Designing a minibinder against a Bacillales kinase

The target is a kinase from Bacillales, or possibly one domain of it.

Target sequence: MNEAKTGYEIGSIVKMDYKTGVYVGEFMEQNGPRAVVKVLAVLKHPDQGDLHHPYDPDVPMFHERRALSYTEKALAPLRDIKLHTGEVPEYKASLERSLQAEIEMLDKLKRWAERGLDQLEGLRREYR

Starting minibinder: NEGLTARERHEAELERDKRRALRRAARTAKSEEDYRARARAVQRAYLYYLREYREEFEELERYLGLV

The two are predicted to dock like this:
């Protein structure tokens, strides 16, 4: 007895993980283990760079990765799709907020990394 | 944007990324030989991701009944 792969009703408002971004969207249809979602808002802006080489600044192509556009359709596995409860944010505002949040997170990580590097450079001198 | 499909927009974005990577390689290469090596790596990465995008969008189009 296979667990039936269950989707949502067409028109349901869902949350979708897609290529490191997170979106609110409308469930359009399901074909097998994947479903089509129409994007309504951005909850998390996608990561930059090469998704096959995360956190590697030295990749040959460091992709400029845009969020999915308003009403763009994307195909995602059902396991990356969940019902969304709550408001559906307005797309442009959601895009701006999610971009700003991603910028702030990266700036914090950068400052953390700089401080860590400074400590290690000091230790390198001490270990001689 | 204007009249472009999602597929076309994403492919155009990838091509812009390739051009940007080539400009960076030109600025930072230590020699002509170094530039050529970096440019080949950029071209290989571009073709790899272009193939992935095309396969993904072809699958999406089949799901939507467009092909």
């Amino acid at each position: 007895m296979n667990e039936a792969k269950t989707g949502y009703e067409i028109g349901s408002i869902v949350k979708m993980d897609y290529k490191t971004g997170v979106y609110v969207g409308e469930f359009m249809e399901q074909n097998g283990p994947r479903a089509v979602v129409k994007v309504l808002a951005v909850l998390k802006h996608p990561d930059q760079g090469d998704l096959h080489h995360p956190y590697d600044p030295d990749v040959p192509m460091f992709h400029e990765r845009r969020a999915l556009s308003y009403t763009e359709k994307a195909l995602a596995p059902l396991r990356d799709i969940k019902l969304h409860t709550g408001e559906v944010p307005e797309y442009k505002a959601s895009l701006e907020r999610s971009l700003q949040a991603e910028i702030e997170m990266l700036d914090k990580l950068k400052r953390w990394a700089e401080r860590g590097l400074d400590q290690l450079e000091g230790l390198r001198r001490e270990y001689r | 944007n204007e009249g472009l499909t999602a597929r076309e927009r994403h492919e155009a974005e990838l091509e812009r990324d390739k051009r940007r990577a080539l400009r960076r390689a030109a600025r930072t290469a230590k020699s002509e030989e170094d530039y050529r090596a970096r440019a080949r790596a950029v071209q290989r990465a571009y073709l790899y991701y272009l193939r992935e995008y095309r396969e993904e969008f072809e699958e999406l189009e089949r799901y939507l009944g467009l092909v």

All structures and binding effects here are computed, not measured, and could be mistaken.

Problem: If we introduce H10R and A45I into the starting binder, should we expect improvement?

Solution: No, expect no meaningful change. In the binder's first helix, R10 replaces histidine's hydrogen bond and packing against target E72 with a salt bridge. In the second helix, I45 reaches target M61, which alanine only grazes, but binder L14 loses that methionine. The trades may cancel, and the starting design remains the current lead.

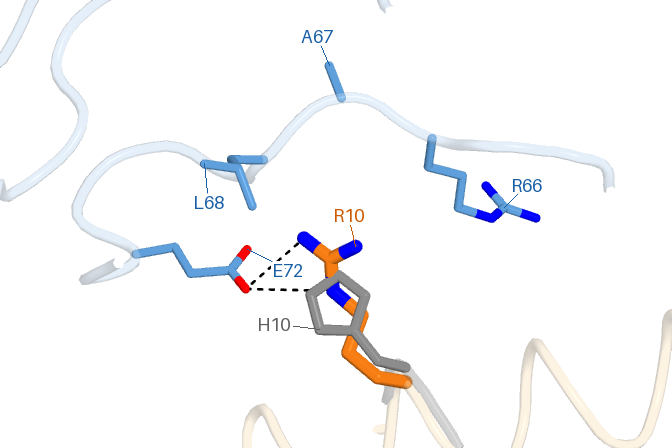
H10R near target R66 and E72, with the old side chain gray, the new one orange and target residues blue. Only one of the repeated predictions is pictured each time, with dashes for its possible hydrogen bonds; the text goes by what most predictions agree on, which may be fewer bonds.

Problem: Is E13K predicted to harm or help the complex?

Solution: Harm it. This first-helix change swaps a salt bridge with target R66 for one with target E64, and binder H10 loses hold of target E72. A positive charge probably sits poorly against the arginine.

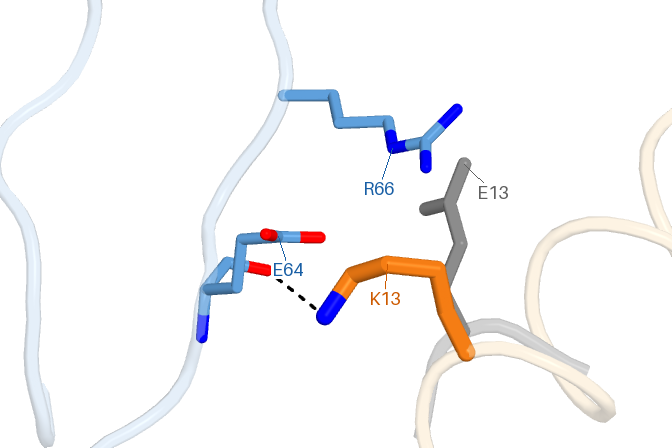
E13K with target E64 and R66.

Problem: Would a variant with E56K and E59K be expected to outcompete the current lead?

Solution: No, it would plausibly lose badly. These second-helix glutamates form salt bridges with target K19 and R34, respectively. With lysines, no reliable binding arrangement emerges, probably because attraction becomes repulsion.

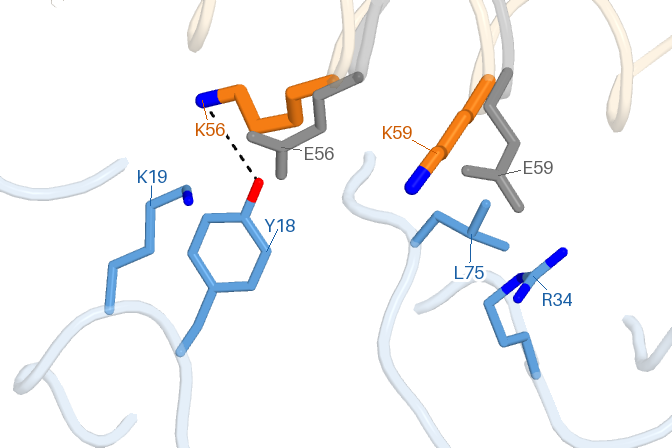
E56K and E59K with target Y18, K19, R34 and L75.

Problem: Does a variant with R9G, K18M and Y63L retain less predicted affinity than the current lead?

Solution: No, about the same. G9 gives up a salt bridge to target E72, and M18, like lysine, only brushes target M61. Near the second helix's end, L63 keeps packing against target N31 and V36 but loses R34, L75 and a backbone hydrogen bond. These contacts seem dispensable, or are offset by gains elsewhere.

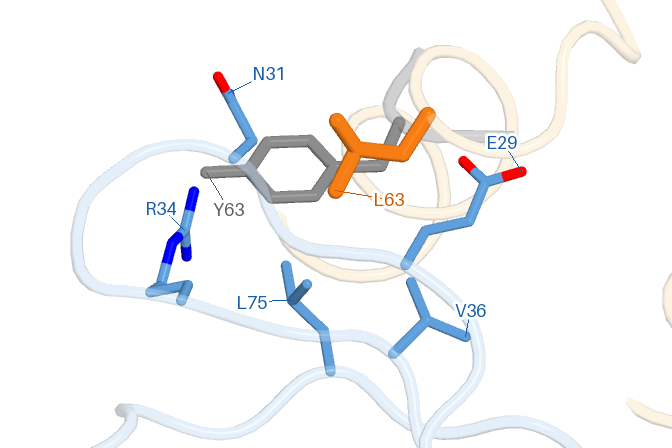
Y63L with target N31, R34, V36 and L75.

Problem: With D17S and A45V, would the modelled binder hold the target more firmly?

Solution: Yes, more firmly. In the first helix, S17 keeps aspartate's hydrogen bond to the backbone of target E64 without placing a negative charge beside that glutamate. V45 rests against target P60 and M61, filling space that alanine leaves. Either could explain the gain, and both enter the current lead.

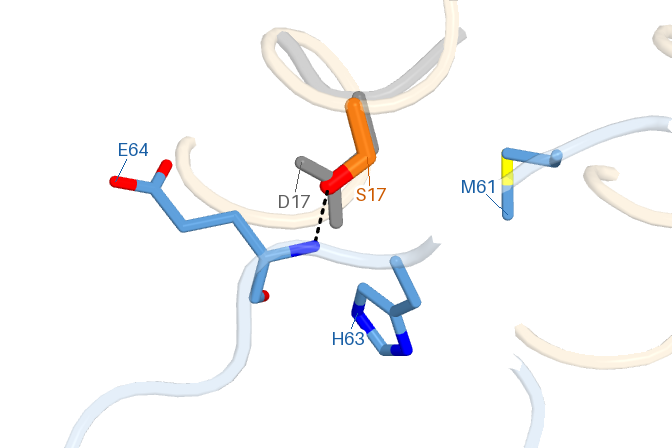
D17S with target M61, H63 and E64.

Problem: If we introduce A21Q, V42I and E59A, should we expect improvement?

Solution: No, expect a steep decline. Q21 adds a hydrogen bond to the backbone of target F62, but I42 largely loses valine's contact with target P60. A59 forfeits the salt bridge to target R34 and packing against L75. Both losses are plausible causes.

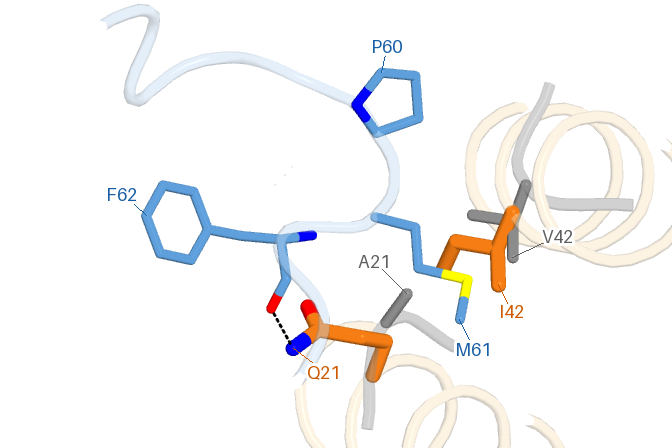
A21Q and V42I with target P60, M61 and F62.

Problem: Is K18Y predicted to harm or help the complex?

Solution: Neither; it is roughly neutral. Both side chains merely skim target M61, suggesting that binder position 18 lies at the margin of the interface. The current lead keeps lysine.

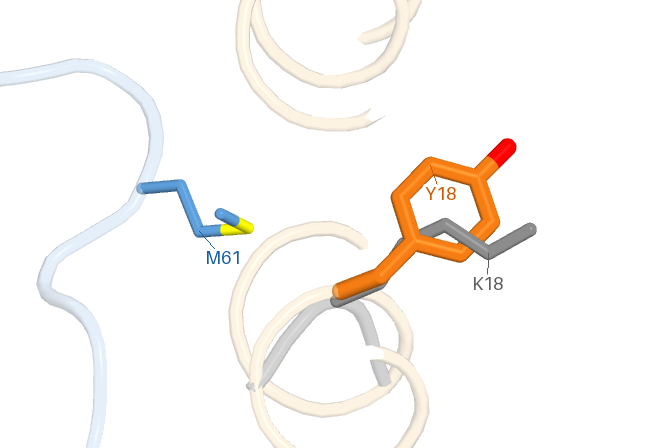
K18Y with target M61.

Problem: Would a variant with A6P and E13Y be expected to outcompete the current lead?

Solution: No, it would plausibly lose. P6 touches target E72 as alanine does, though proline may disturb the first helix. Y13 lies against target R66 but loses glutamate's hydrogen bond to its backbone and contacts with target E64 and R65. The two effects cannot be separated.

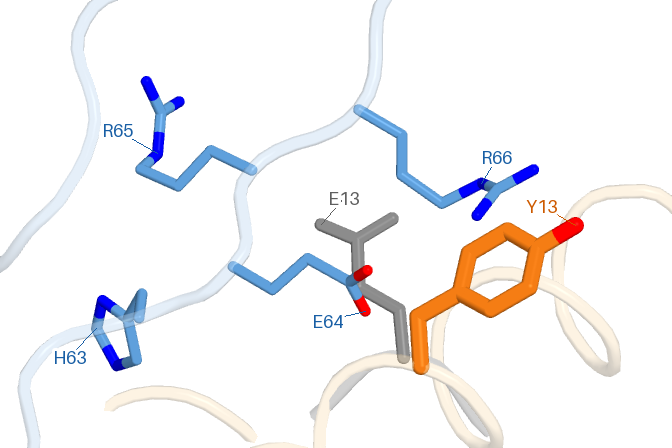
E13Y with target H63, E64, R65 and R66.

Problem: Does a variant with H10S, E13Y and Y63I retain less predicted affinity than the current lead?

Solution: No, it holds more. S10 hydrogen-bonds to target R66, whereas histidine bonds to E72. Y13 now lies against both target E64 and R66, and binder A6 and R9 also engage R66. I63 keeps only target N31 and L75 of tyrosine's partners. A closer fit around R66 may be responsible, though no change is isolated. All three join the current lead.

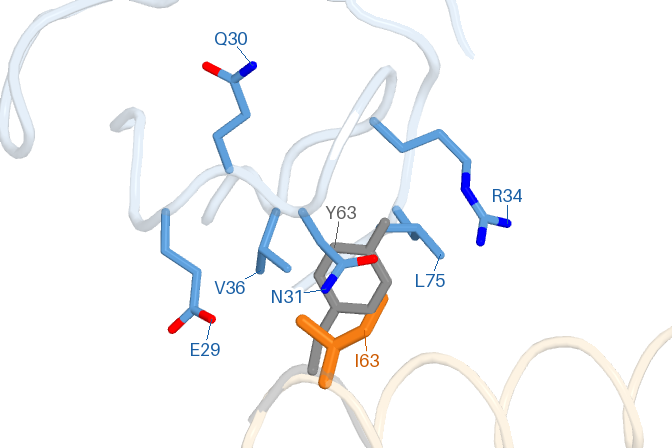
Y63I with target N31, R34, V36 and L75.

Problem: With V42W, would the modelled binder hold the target more firmly?

Solution: No, far less firmly. In the second helix, valine nestles against target P60. With tryptophan, the prediction settles on no dependable complex, probably because the large ring cannot fit there.

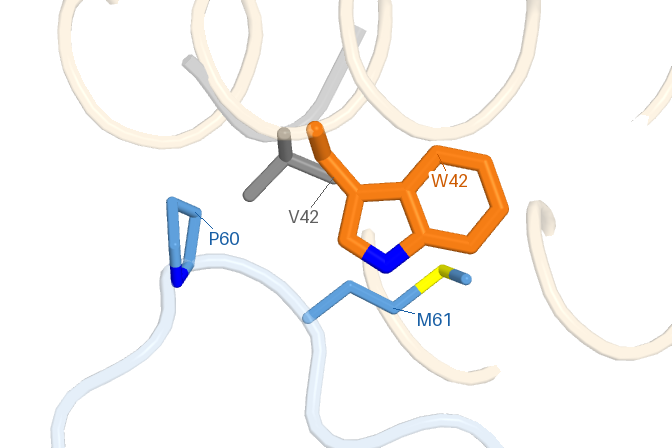
V42W with target P60 and M61.

Problem: If we introduce Y48E, should we expect improvement?

Solution: No, expect little difference. Tyrosine packs against and hydrogen-bonds to target H52, while glutamate makes no lasting contact. Binder E52, one helical turn along, picks up a hydrogen bond to that histidine and may compensate. The current lead stands.

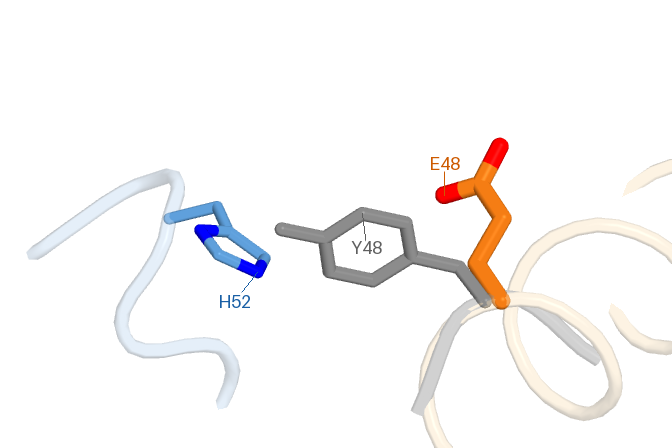
Y48E with target H52.

Problem: Are Y49F, Y53M and L60V together predicted to harm or help the complex?

Solution: Harm it. Lacking a hydroxyl, F49 loses hydrogen bonds to target D50 and the L51 backbone. M53 abandons tyrosine's bond and packing with target H63, and the shorter V60 keeps target V36 but loses K73. Any of these second-helix losses could matter.

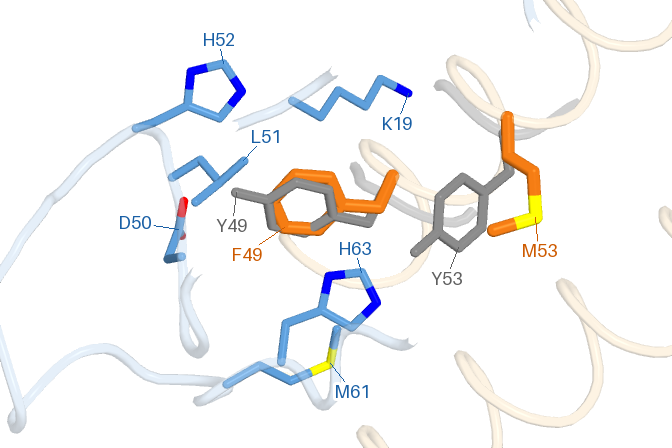
Y49F and Y53M with target D50, L51, H52 and H63.

Problem: Would the Y48I variant be expected to outcompete the current lead?

Solution: Yes, plausibly it would. Isoleucine hardly reaches target H52, which bonds to binder E52 instead of the tyrosine, and binder S17 gains a hydrogen bond to target H63. The E52 bond also appears with the roughly neutral Y48E, so the contacts do not fully explain the gain. The current lead takes I48.

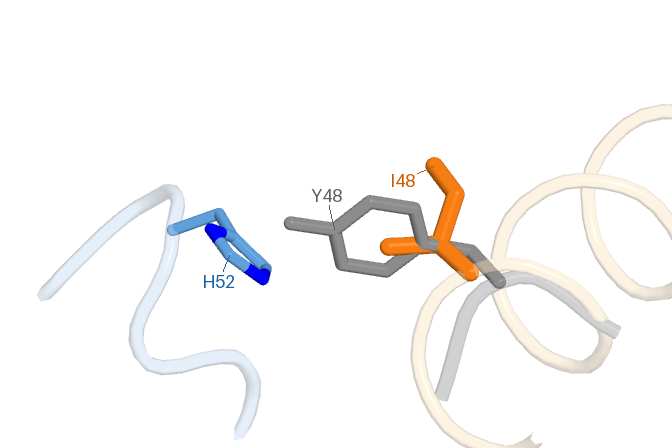
Y48I with target H52.

Problem: Does a variant with S10H, S17N and I63Y retain less predicted affinity than the current lead?

Solution: Yes, much less. H10 turns from target R66 to E72, and binder A6 loses its backbone bond to R66. N17 loses serine's contact with target M61 and hydrogen bond to H63. Y63 regains target V36 and the bond to the N31 backbone, which apparently cannot offset the first helix's losses.

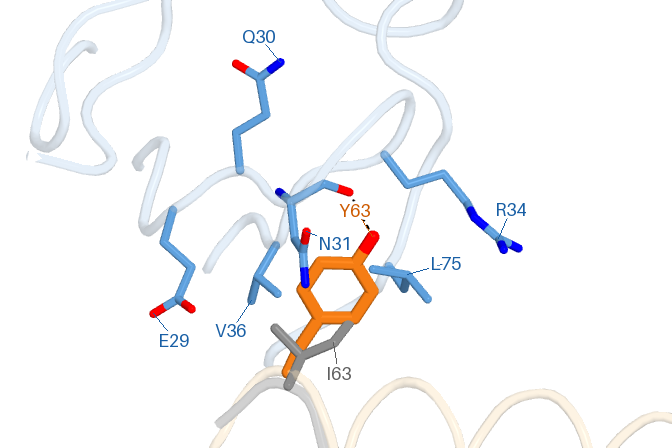
I63Y with target N31, R34, V36 and L75.

Problem: With Y13E, Q43E and I63A, would the modelled binder hold the target more firmly?

Solution: No, less firmly. E13 forms a salt bridge with target R66 but gives up packing against E64. Position 43 makes no stable contact either way, and the small A63 loses target L75. Reduced packing is a possible cause.

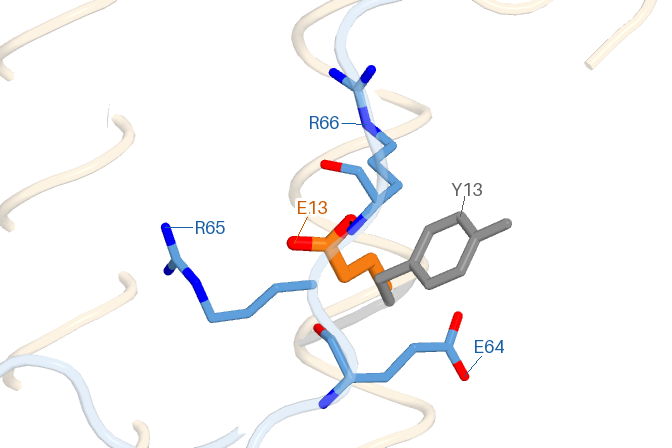
Y13E with target E64, R65 and R66.

Problem: If we introduce Y13E and K18R, should we expect improvement?

Solution: No, expect a decline. E13 again pairs with target R66, but brings its negative charge near target E64. R18, like the other residues tried there, scarcely meets target M61, making position 13 the likelier cause.

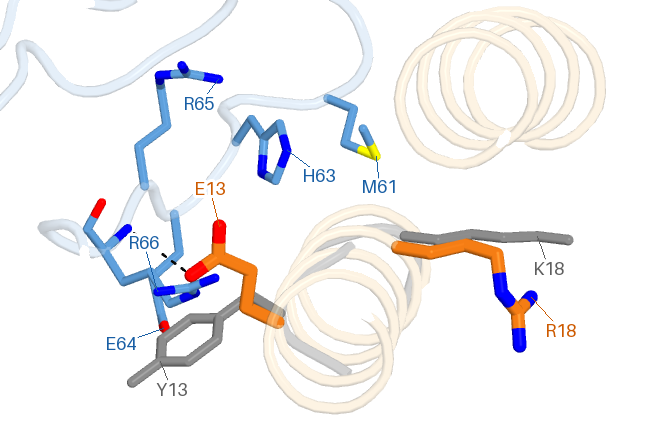
Y13E and K18R with target M61, E64 and R66.

Problem: Are S10H and I63P together predicted to harm or help the complex?

Solution: Harm it greatly. H10 again bonds to target E72, while binder A6, R9 and position 10 all lose R66. P63 leaves target N31 and L75 and may distort the second helix. Either change could be responsible.

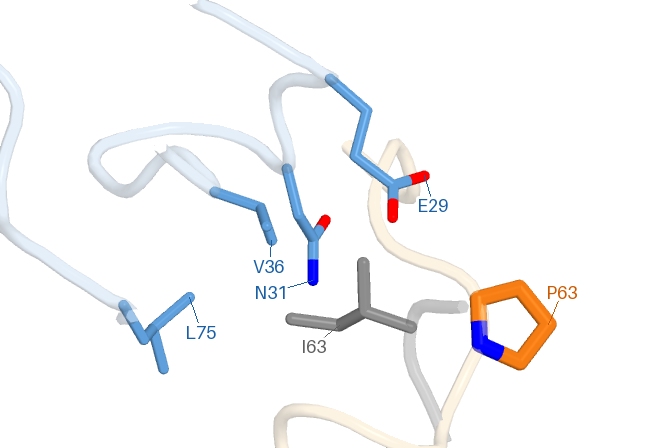
I63P with target N31, V36 and L75.

Problem: Would the Y53F variant be expected to outcompete the current lead?

Solution: No, it would plausibly lose. Removing the hydroxyl removes the hydrogen bond to target H63, and binder S17 loses its own bond to that histidine. Since M53 also lacks this bond and appears in a declining variant, the hydroxyl probably matters.

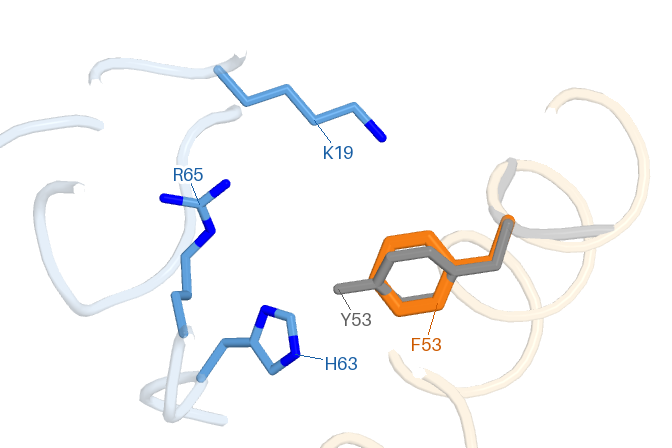
Y53F with target K19, H63 and R65.

The best design carries H10S, E13Y, D17S, A45V, Y48I and Y63I, and is predicted to bind far better than the start.

Final sequence: NEGLTARERSEAYLERSKRRALRRAARTAKSEEDYRARARAVQRVYLIYLREYREEFEELERILGLV

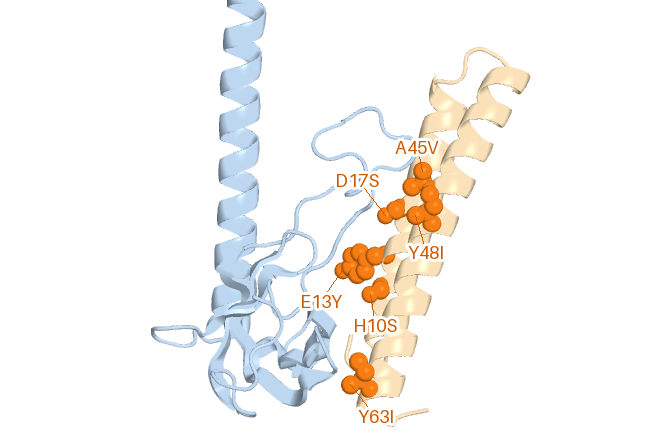
The final complex, with the target pale blue, the binder pale orange and changed side chains as orange spheres.

Along the binder's first helix, the predictions favor small, neutral hydrogen-bonding residues at 10 and 17, facing target R66 and the H63 and E64 stretch. Alongside these serines they favor tyrosine at 13, lying against target E64 and R66, although all three arrive in combined changes. Position 18 tolerates variety.

Along the second helix, they favor compact hydrophobic residues at 42 and 45 against target P60 and M61, and isoleucine at 48. Tyrosines at 49 and 53 supply hydrogen bonds to target D50 and H63, and glutamates at 56 and 59 pair with target K19 and R34. Sizeable hydrophobic residues at 60 and 63 cover target V36 and L75.

The predictions disfavor lysine at 13, positive charges at 56 and 59 together, tryptophan at 42 and losing the hydroxyl at 53. Prolines in either helix, and a return to histidine at 10, appear only in declining variants and are best avoided, though neither is tested alone.